Mutation trials on an antibody Fv against 4a-hydroxytetrahydrobiopterin dehydratase

Target, 4a-hydroxytetrahydrobiopterin dehydratase from Bacteroidota: MWKKEDQKLVREFTFNSFAAALAFIQEVGLLAEAHHHHPTIINTHSQVRLELTTHDADHTITGKDYALAEAIDSLEATDPASSRRQ

Starting Fv, numbered sequentially along each chain: VH: QVQLVQSGAEVKKPGSSVKVSCKASGYTFTDYILSWVRQAPGQGLEYLGYIVPEYGTTNYNEKFKGRVTITADKSTSTAYMELSSLRSEDTAVYYCARDSDSNNGLDGPLVWGQGTMVTVSS VL: DVVMTQSPLSLPVTLGQPASISCRSSQSLQDSRGNIELNWFQQRPGQSPRRLIYKVSNRDSGVPDRFSGSGSGTDFTLKISRVEAEDVGVYYCMQTQFLRPTFGQGTKLEIK

The two are predicted to dock like this:
């Protein structure tokens, strides 16, 4: 579940493998391009942390962040490993 | 004068659906999140979900998975909440409420509609 | 989802005496910078809810200064320094720290 952290929407994802984590990052990248809105992506082994904020709104959370978060969550619903995420 | 005016009371049969409207005025409709909250008679407040009208983005309480749909019509500054497969337990007052954050943030509902009573009975 | 637990659920109070309502969350509502998204609402009989306090301790416009909020982490409190007849109603805490906002179950304040 997404939570507010220091004026960002943050969520951590855990995958079965490093390869699964990278595949997820690639899908997130495609969504970010389509939305013209890009997250901070932090990957450590099979874990991915996403941080969403709107830079030109003084680094606050806006509707763009909520829209991208919903799109990313839709990837989770179709991912076989999504039931293991925190 | 910021105002949310909801549609009138409804009496429904089990298995049907209901769609409640929430007409906004006095502010820029696409700048604020709108929330839907219900309250069964004698019970507490229950959050149903929210919409970001600018993008149509929604988030729903898991309890209502597959039964609730929240939409917004930017041209009329009106939000809608539809609840399907109604049961007697869905008898409640349904509120719409506007967030306090003018940049589509989710700080908490500040401006509330008058509520819409929905009664589900055979 | 974050569970918000209020106590007491029923709070009879003598006019002019203080009242205190507790709200606890199943997860910390405090981020690493100390920011907390916890709200308090009042619902008078027959009325729509009214937000009293946002971000733990900030009173909304028009809210009397006898209402105050405090807390951190998972434990939060709403205090009324001197209860008046108009304070009768149900009080709810609500968190928006997580994207699925949740209410506490409510505390009914009554004059005894």
């Amino acid at each position: 579940m997404w939570k507010k952290e220091d004026q960002k929407l943050v969520r951590e994802f855990t995958f079965n493998s490093f390869a699964a984590a990278l595949a997820f990052i690639q899908e997130v990248g495609l969504l970010a391009e389509a939305h013209h809105h890009h997250p901070t992506i932090i990957n450590t082994h099979s874990q991915v942390r996403l941080e969403l904020t709107t830079h030109d709104a003084d680094h606050t959370i806006t509707g763009k962040d909520y829209a991208l978060a919903e799109a990313i969550d839709s990837l989770e619903a179709t991912d076989p490993a999504s039931s293991r995420r925190q | 004068q910021v105002q949310l005016v909801q549609s009138g009371a409804e009496v429904k049969k089990p298995g049907s659906s209901v769609k409640v409207s929430c007409k906004a005025s006095g502010y820029t409709f696409t700048d604020y999140i709108l929330s839907w909250v219900r309250q069964a008679p004698g019970q507490g407040l229950e959050y149903l979900g929210y919409i970001v009208p600018e993008y149509g983005t929604t988030n729903y309480n898991e309890k209502f998975k597959g039964r609730v749909t929240i939409t917004a019509d930017k041209s009329t500054s009106t939000a809608y909440m539809e609840l399907s497969s109604l049961r007697s337990e869905d008898t409640a007052v349904y509120y719409c409420a506007r967030d306090s954050d003018s940049n589509n943030g989710l700080d908490g509902p500040l401006v509330w509609g008058q509520g819409t009573m929905v009664t589900v009975s055979s | 989802d974050v569970v918000m637990t209020q106590s007491p659920l029923s709070l009879p109070v003598t006019l002019g005496q203080p009242a205190s309502i507790s709200c606890r969350s199943s997860q910390s509502l405090q981020d690493s910078r100390g920011n907390i998204e916890l709200n308090w609402f009042q619902q008078r009989p027959g009325q729509s809810p009214r937000r009293l306090i946002y971000k733990v301790s900030n009173r909304d416009s028009g809210v009397p200064d006898r209402f105050s909020g405090s807390g951190s982490g998972t434990d939060f409190t709403l205090k009324i320094s001197r209860v008046e007849a108009e304070d009768v109603g149900v009080y709810y805490c609500m968190q928006t720290q997580f994207l699925r906002p949740t209410f506490g179950q409510g505390t009914k304040l009554e004059i005894k």

Nothing here was measured; all structures and outcomes are computed predictions.

Trial 1. The heavy T58→H/light S32→G variant was predicted to associate with the target less readily than the starting design, which remained the reference. Light S32 had hydrogen-bonded to target E5 through both backbone and hydroxyl. Glycine made only a backbone bond to target D6, and neighbouring light R33 lost its salt bridge to that aspartate. Heavy position 58 grazed target E70 either way, so the light-chain change seemed the likelier cause.

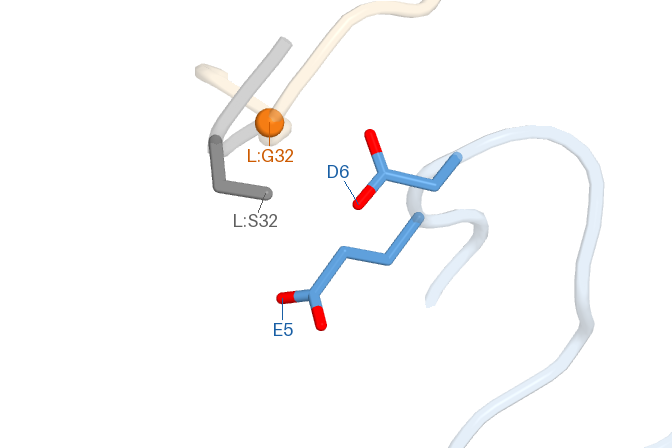
Light S32→G beside target E5 and D6, with the old side chain gray, the new one orange and target residues blue. Here and below, any dashes link polar atoms that lie close in one sampled model; a bond that most other predictions lack is treated as absent in the text.

Trial 2. The heavy T58→R/light R33→N mutations compromised predicted affinity and were dropped. Light R33 had rested against target D6 and paired with its charge, whereas the shorter, neutral asparagine offered only a hydrogen bond. Heavy R58, despite its positive charge, formed no compensating salt bridge with target E70.

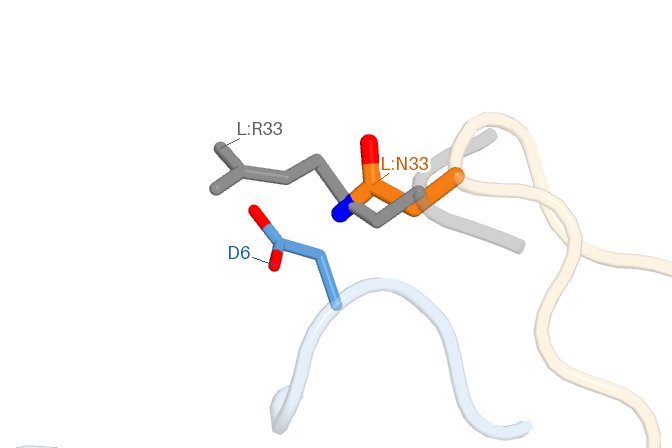
Light R33→N beside target D6.

Trial 3. For heavy I33→E/light D31→E, computed affinity was lower than for the reference, which stood. Heavy I33 had lain against the ring of target Y66, a contact the charged glutamate gave up. Light E31 still reached target E5 and D6, but light S32 lost its bonds to target E5, and light E37 its salt bridge to target K4, which paired with heavy D107 instead. Either mutation could have been responsible.

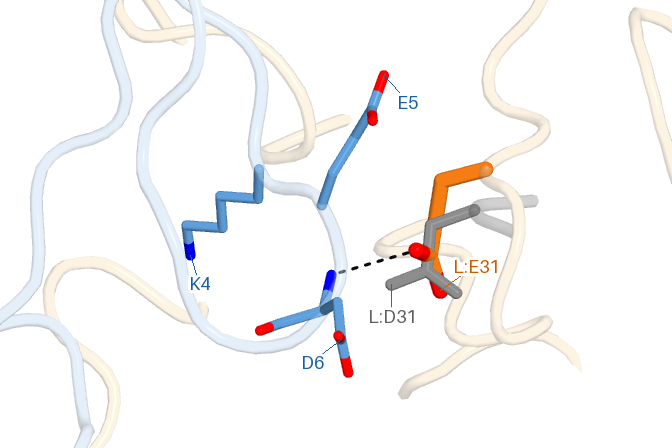
Light D31→E with target K4, E5 and D6.

Trial 4. Heavy N103→H/light R100→G tied with the reference in predicted binding and was not kept. Heavy N103 had skimmed the target around I61 to G63, and histidine added a bond between its backbone and that of target G63. Light R100 had only brushed target M1, so its removal probably cost little.

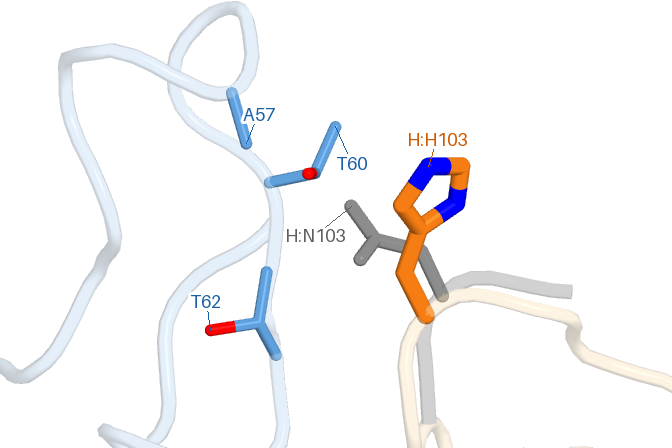
Heavy N103→H near target A57, T60 and T62.

Trial 5. Light R33→K/E37→D was predicted to be the stronger binder and became the reference. Both mutations preserved charge on a smaller side chain. Light K33 stayed against target D6 without a clear salt bridge, while light D37 kept the bridge to target K4 with less packing. These contacts did not explain the gain.

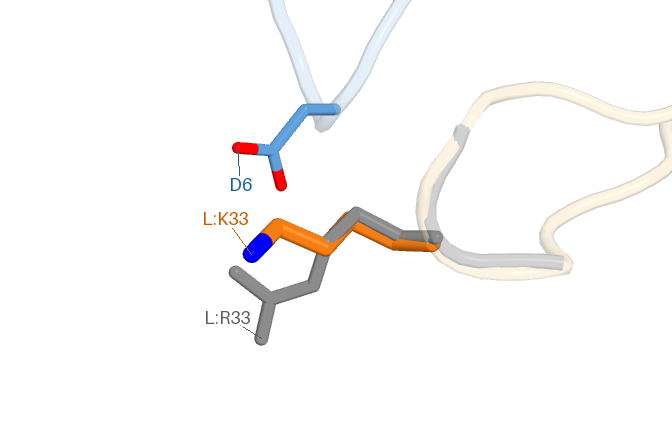
Light R33→K beside target D6.

Trial 6. When heavy T58→K/light D37→W was introduced, the modelled complex was much weaker, and the reference stood. Tryptophan lay against target K4 but could not replace the salt bridge made by light D37. Heavy K58 hardly reached target E70. The result suggested that target K4 was better served by a small acidic partner here than by a bulky ring.

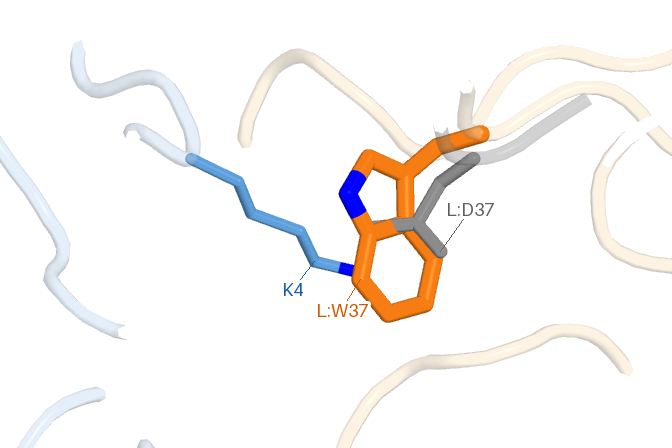
Light D37→W beside target K4.

Trial 7. The heavy S100→D/heavy G105→N/light Q97→K variant was predicted to associate more readily and became the reference. Where glycine had offered almost nothing, heavy N105 met target I61 and hydrogen-bonded to target Y66. Light K97 kept the bonds to the backbone of target K4 and added a salt bridge to target E5. Heavy position 100 made no lasting contact before or after. Elsewhere, heavy Y50 settled against target Y66, heavy T58 bonded to target E70, and heavy D107 paired with target K4. No single mutation could be credited.

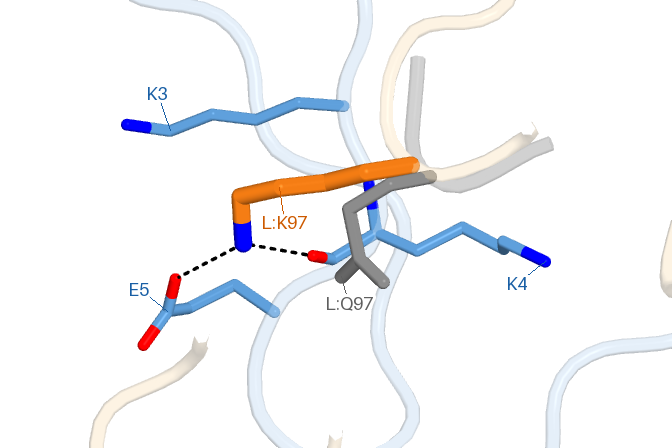
Light Q97→K with target K3, K4 and E5.

Trial 8. The heavy Y55→D/light T96→S mutations severely compromised predicted affinity and were dropped. Heavy Y55 had covered G63, K64 and A67 on the target helix, a surface the short, charged aspartate scarcely reached. Light S96 preserved the backbone bond to target K4, pointing to the lost aromatic packing as the likely main cost.

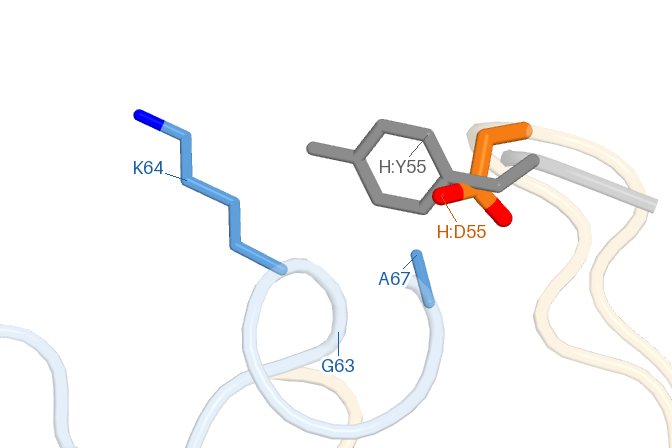
Heavy Y55→D with target G63, K64 and A67.

Trial 9. For heavy N105→W/heavy L106→Y/light F98→E, computed affinity was far lower, and the reference stood. Heavy W105 spread over target T62, G63 and Y66, while heavy position 106 left target Y66 to lie against target K4 and I61. The backbone bond that heavy N103 made to target G63 in the reference disappeared. Light E98, like phenylalanine, contacted target M1 and K3. Two adjacent large rings may have distorted heavy CDR3, though the glutamate could also have contributed.

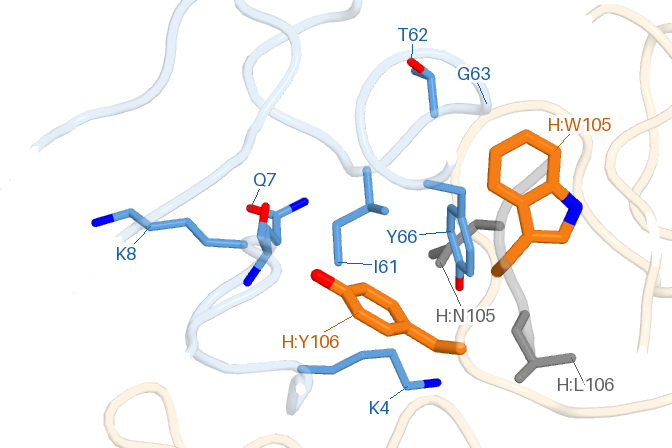
Heavy N105→W/L106→Y with target K4, I61, T62, G63 and Y66.

Trial 10. Heavy T58→P/heavy N105→Y/light K97→Q came out about level with the reference in predicted binding and was not kept. Proline gave up the hydrogen bonds to target E70, and glutamine the salt bridge to target E5. Heavy Y105 still touched target I61 but hydrogen-bonded to target K4 instead of Y66. An aromatic residue could apparently be accommodated at heavy position 105.

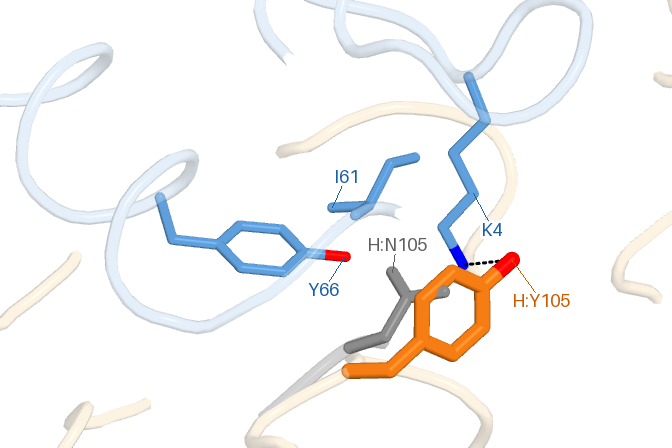
Heavy N105→Y with target K4, I61 and Y66.

Trial 11. Heavy T58→A/light K97→Q was predicted to be about as good a binder as the reference, which was retained. The bonds to target E70 and the salt bridge to target E5 were again lost, now with heavy N105 unchanged, so both seemed dispensable. Light Q97 still held the backbone of target K4.

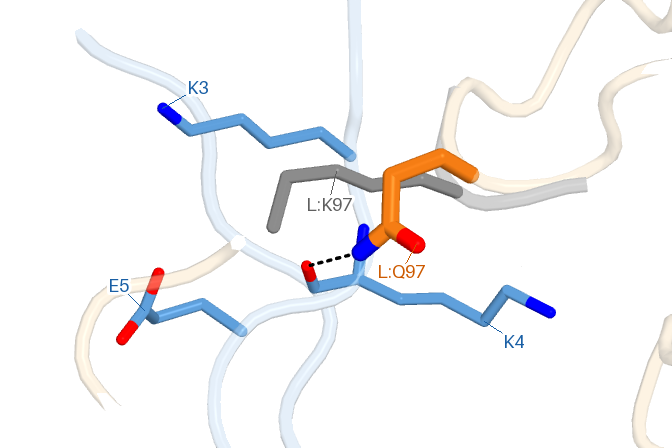
Light K97→Q with target K3, K4 and E5.

Trial 12. With heavy N103→S/L106→D, the modelled complex was weaker, and the reference stood. Heavy S103 touched target T62 but lacked the backbone bond to target G63. Heavy D106 lost leucine's packing against target Y66 and its backbone bonds to target K4 and Y66. A carboxylate was probably a poor substitute for a hydrophobic side chain beside that ring.

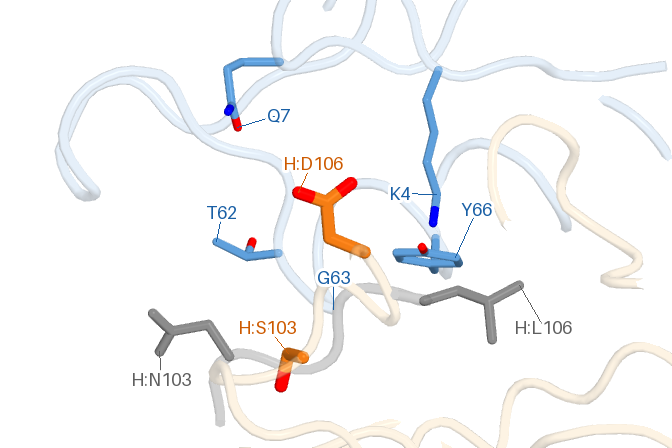
Heavy N103→S/L106→D with target K4, Q7, T62, G63 and Y66.

Trial 13. The heavy N104→T/light D31→Y variant was predicted to associate far less readily and was dropped. Light Y31 stayed against target E5 but lost aspartate's bond to the backbone of target D6, and light S32 lost its backbone bond to target E5. Heavy position 104 switched from packing against target G63 to hydrogen-bonding with it, while heavy N103 lost its own bond there. Either loop could have accounted for the decline.

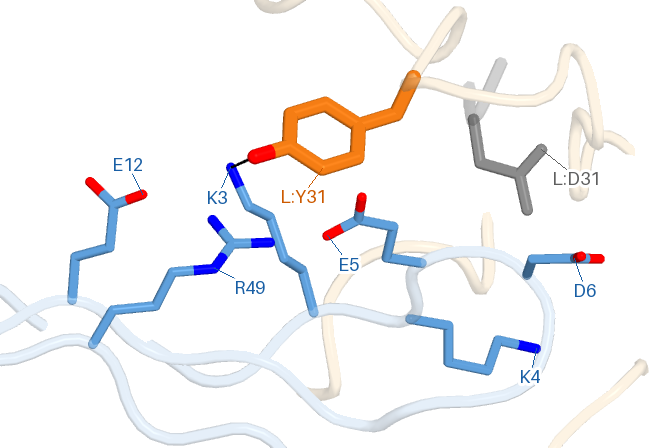
Light D31→Y with target K3, K4, E5 and D6.

Trial 14. The heavy N103→G/N105→K mutations reduced predicted affinity and were not kept. Heavy G103 lacked the backbone bond to target G63, and heavy K105 lay along target T60 and I61 without asparagine's bond to target Y66. A more flexible, less anchored loop was a plausible explanation.

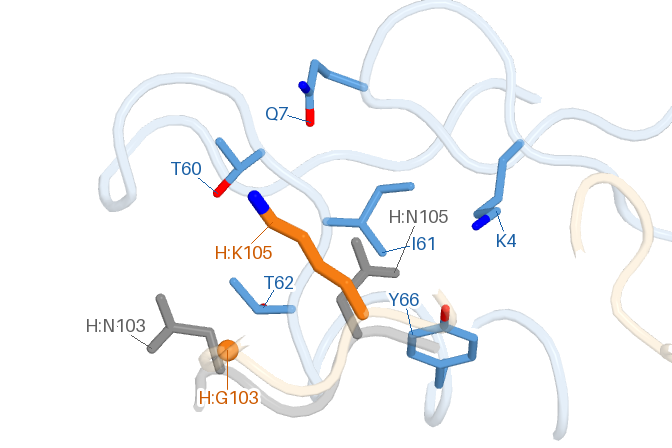
Heavy N103→G/N105→K with target K4, T60, I61, T62 and Y66.

Trial 15. For heavy T57→H/N103→Y, computed affinity was far lower, and the reference stood. Heavy T57 had fitted against target A67 and E70, but histidine retained only the former. Heavy Y103 kept the backbone bond to target G63 and added contact with target T62. Extra bulk may have fitted poorly, although these modest contact changes did not explain so large a loss.

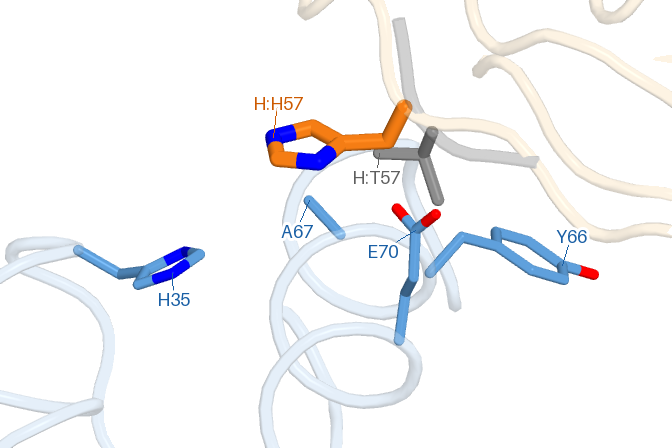
Heavy T57→H with target H35, Y66, A67 and E70.

Trial 16. Heavy T58→I/light K97→Q gave a predicted tie, leaving the reference unchanged. Isoleucine, having no hydroxyl, bonded to target E70 only through its backbone. Light Q97 again gave up the salt bridge to target E5 at no evident cost, suggesting that the gain in trial 7 owed more to its heavy-chain mutations.

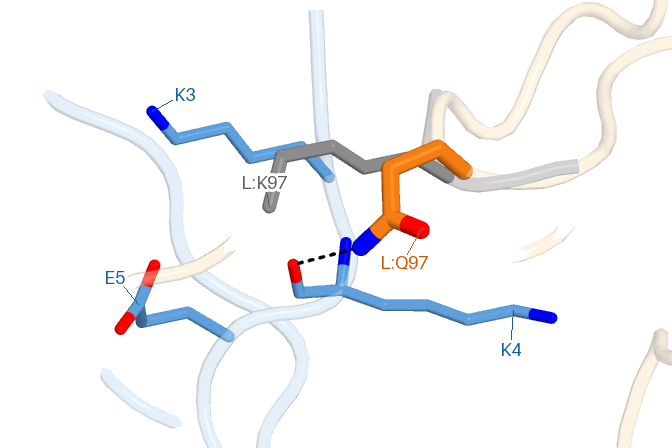
Light K97→Q beside target K3, K4 and E5.

Trial 17. Heavy V52→I/D107→A was predicted to be the stronger binder and became the reference. Heavy I52 kept valine's contact with target Y66, and heavy N105 now also packed against that ring, while heavy I33 no longer did. Heavy A107 gave up the salt bridge to target K4, which still had light D37 as a partner. A closer fit around target Y66 may have helped, but neither mutation was tested alone.

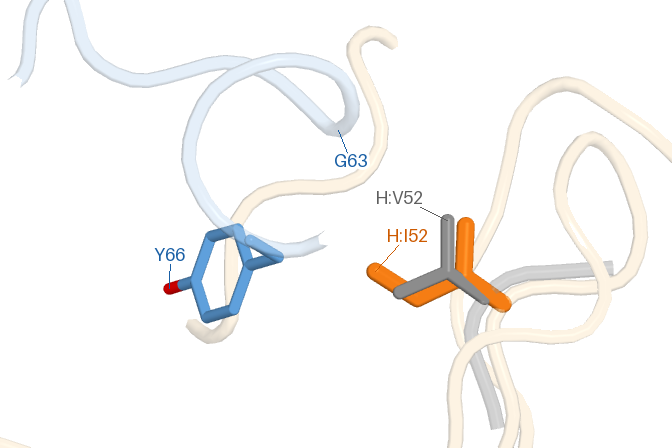
Heavy V52→I with target G63 and Y66.

The trial 17 variant was the best overall and was predicted to bind far better than the starting design. It carried heavy V52→I/S100→D/G105→N/D107→A and light R33→K/E37→D/Q97→K.

Final Fv: VH: QVQLVQSGAEVKKPGSSVKVSCKASGYTFTDYILSWVRQAPGQGLEYLGYIIPEYGTTNYNEKFKGRVTITADKSTSTAYMELSSLRSEDTAVYYCARDDDSNNNLAGPLVWGQGTMVTVSS VL: DVVMTQSPLSLPVTLGQPASISCRSSQSLQDSKGNIDLNWFQQRPGQSPRRLIYKVSNRDSGVPDRFSGSGSGTDFTLKISRVEAEDVGVYYCMQTKFLRPTFGQGTKLEIK

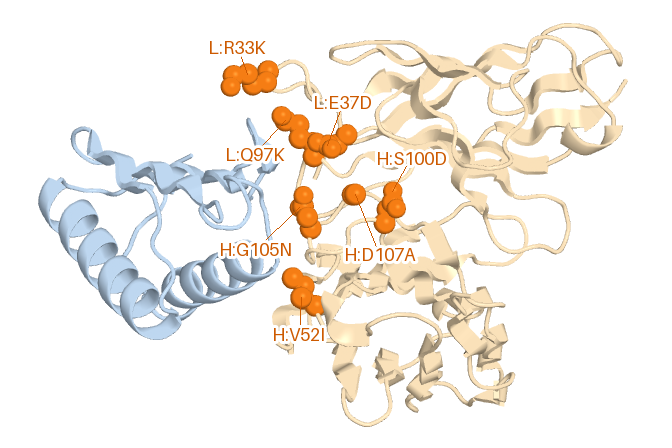
The whole final complex, with the target pale blue, the binder pale orange and side chains that differ from the start as orange spheres.

Taken together, the predictions favored a binder that held two parts of the target, although mutations always came in groups and individual roles remained inferences. On the target helix from G63 to E70, they favored uncharged packing: aromatic heavy Y55 across target G63, K64 and A67, compact heavy T57 beside it, and hydrophobic heavy Y50, I52 and L106 with light L99 around target Y66. Heavy position 105 did best with a neutral hydrogen-bonding residue, asparagine or tyrosine.

Along the target's N-terminal segment, they favored backbone bonds from light positions 96, 97 and 99, small polar light D31 and S32 at target E5 and D6, a basic residue at light position 33 near target D6, and an acid at light position 37 for target K4. Heavy position 58 tolerated several neutral residues, and the salt bridges from light K97 and heavy D107 appeared optional. The predictions disfavored designs with acids at heavy packing positions 33, 55 or 106, or with bulky rings at light position 31 or 37, at heavy position 57, or at heavy positions 105 and 106 together.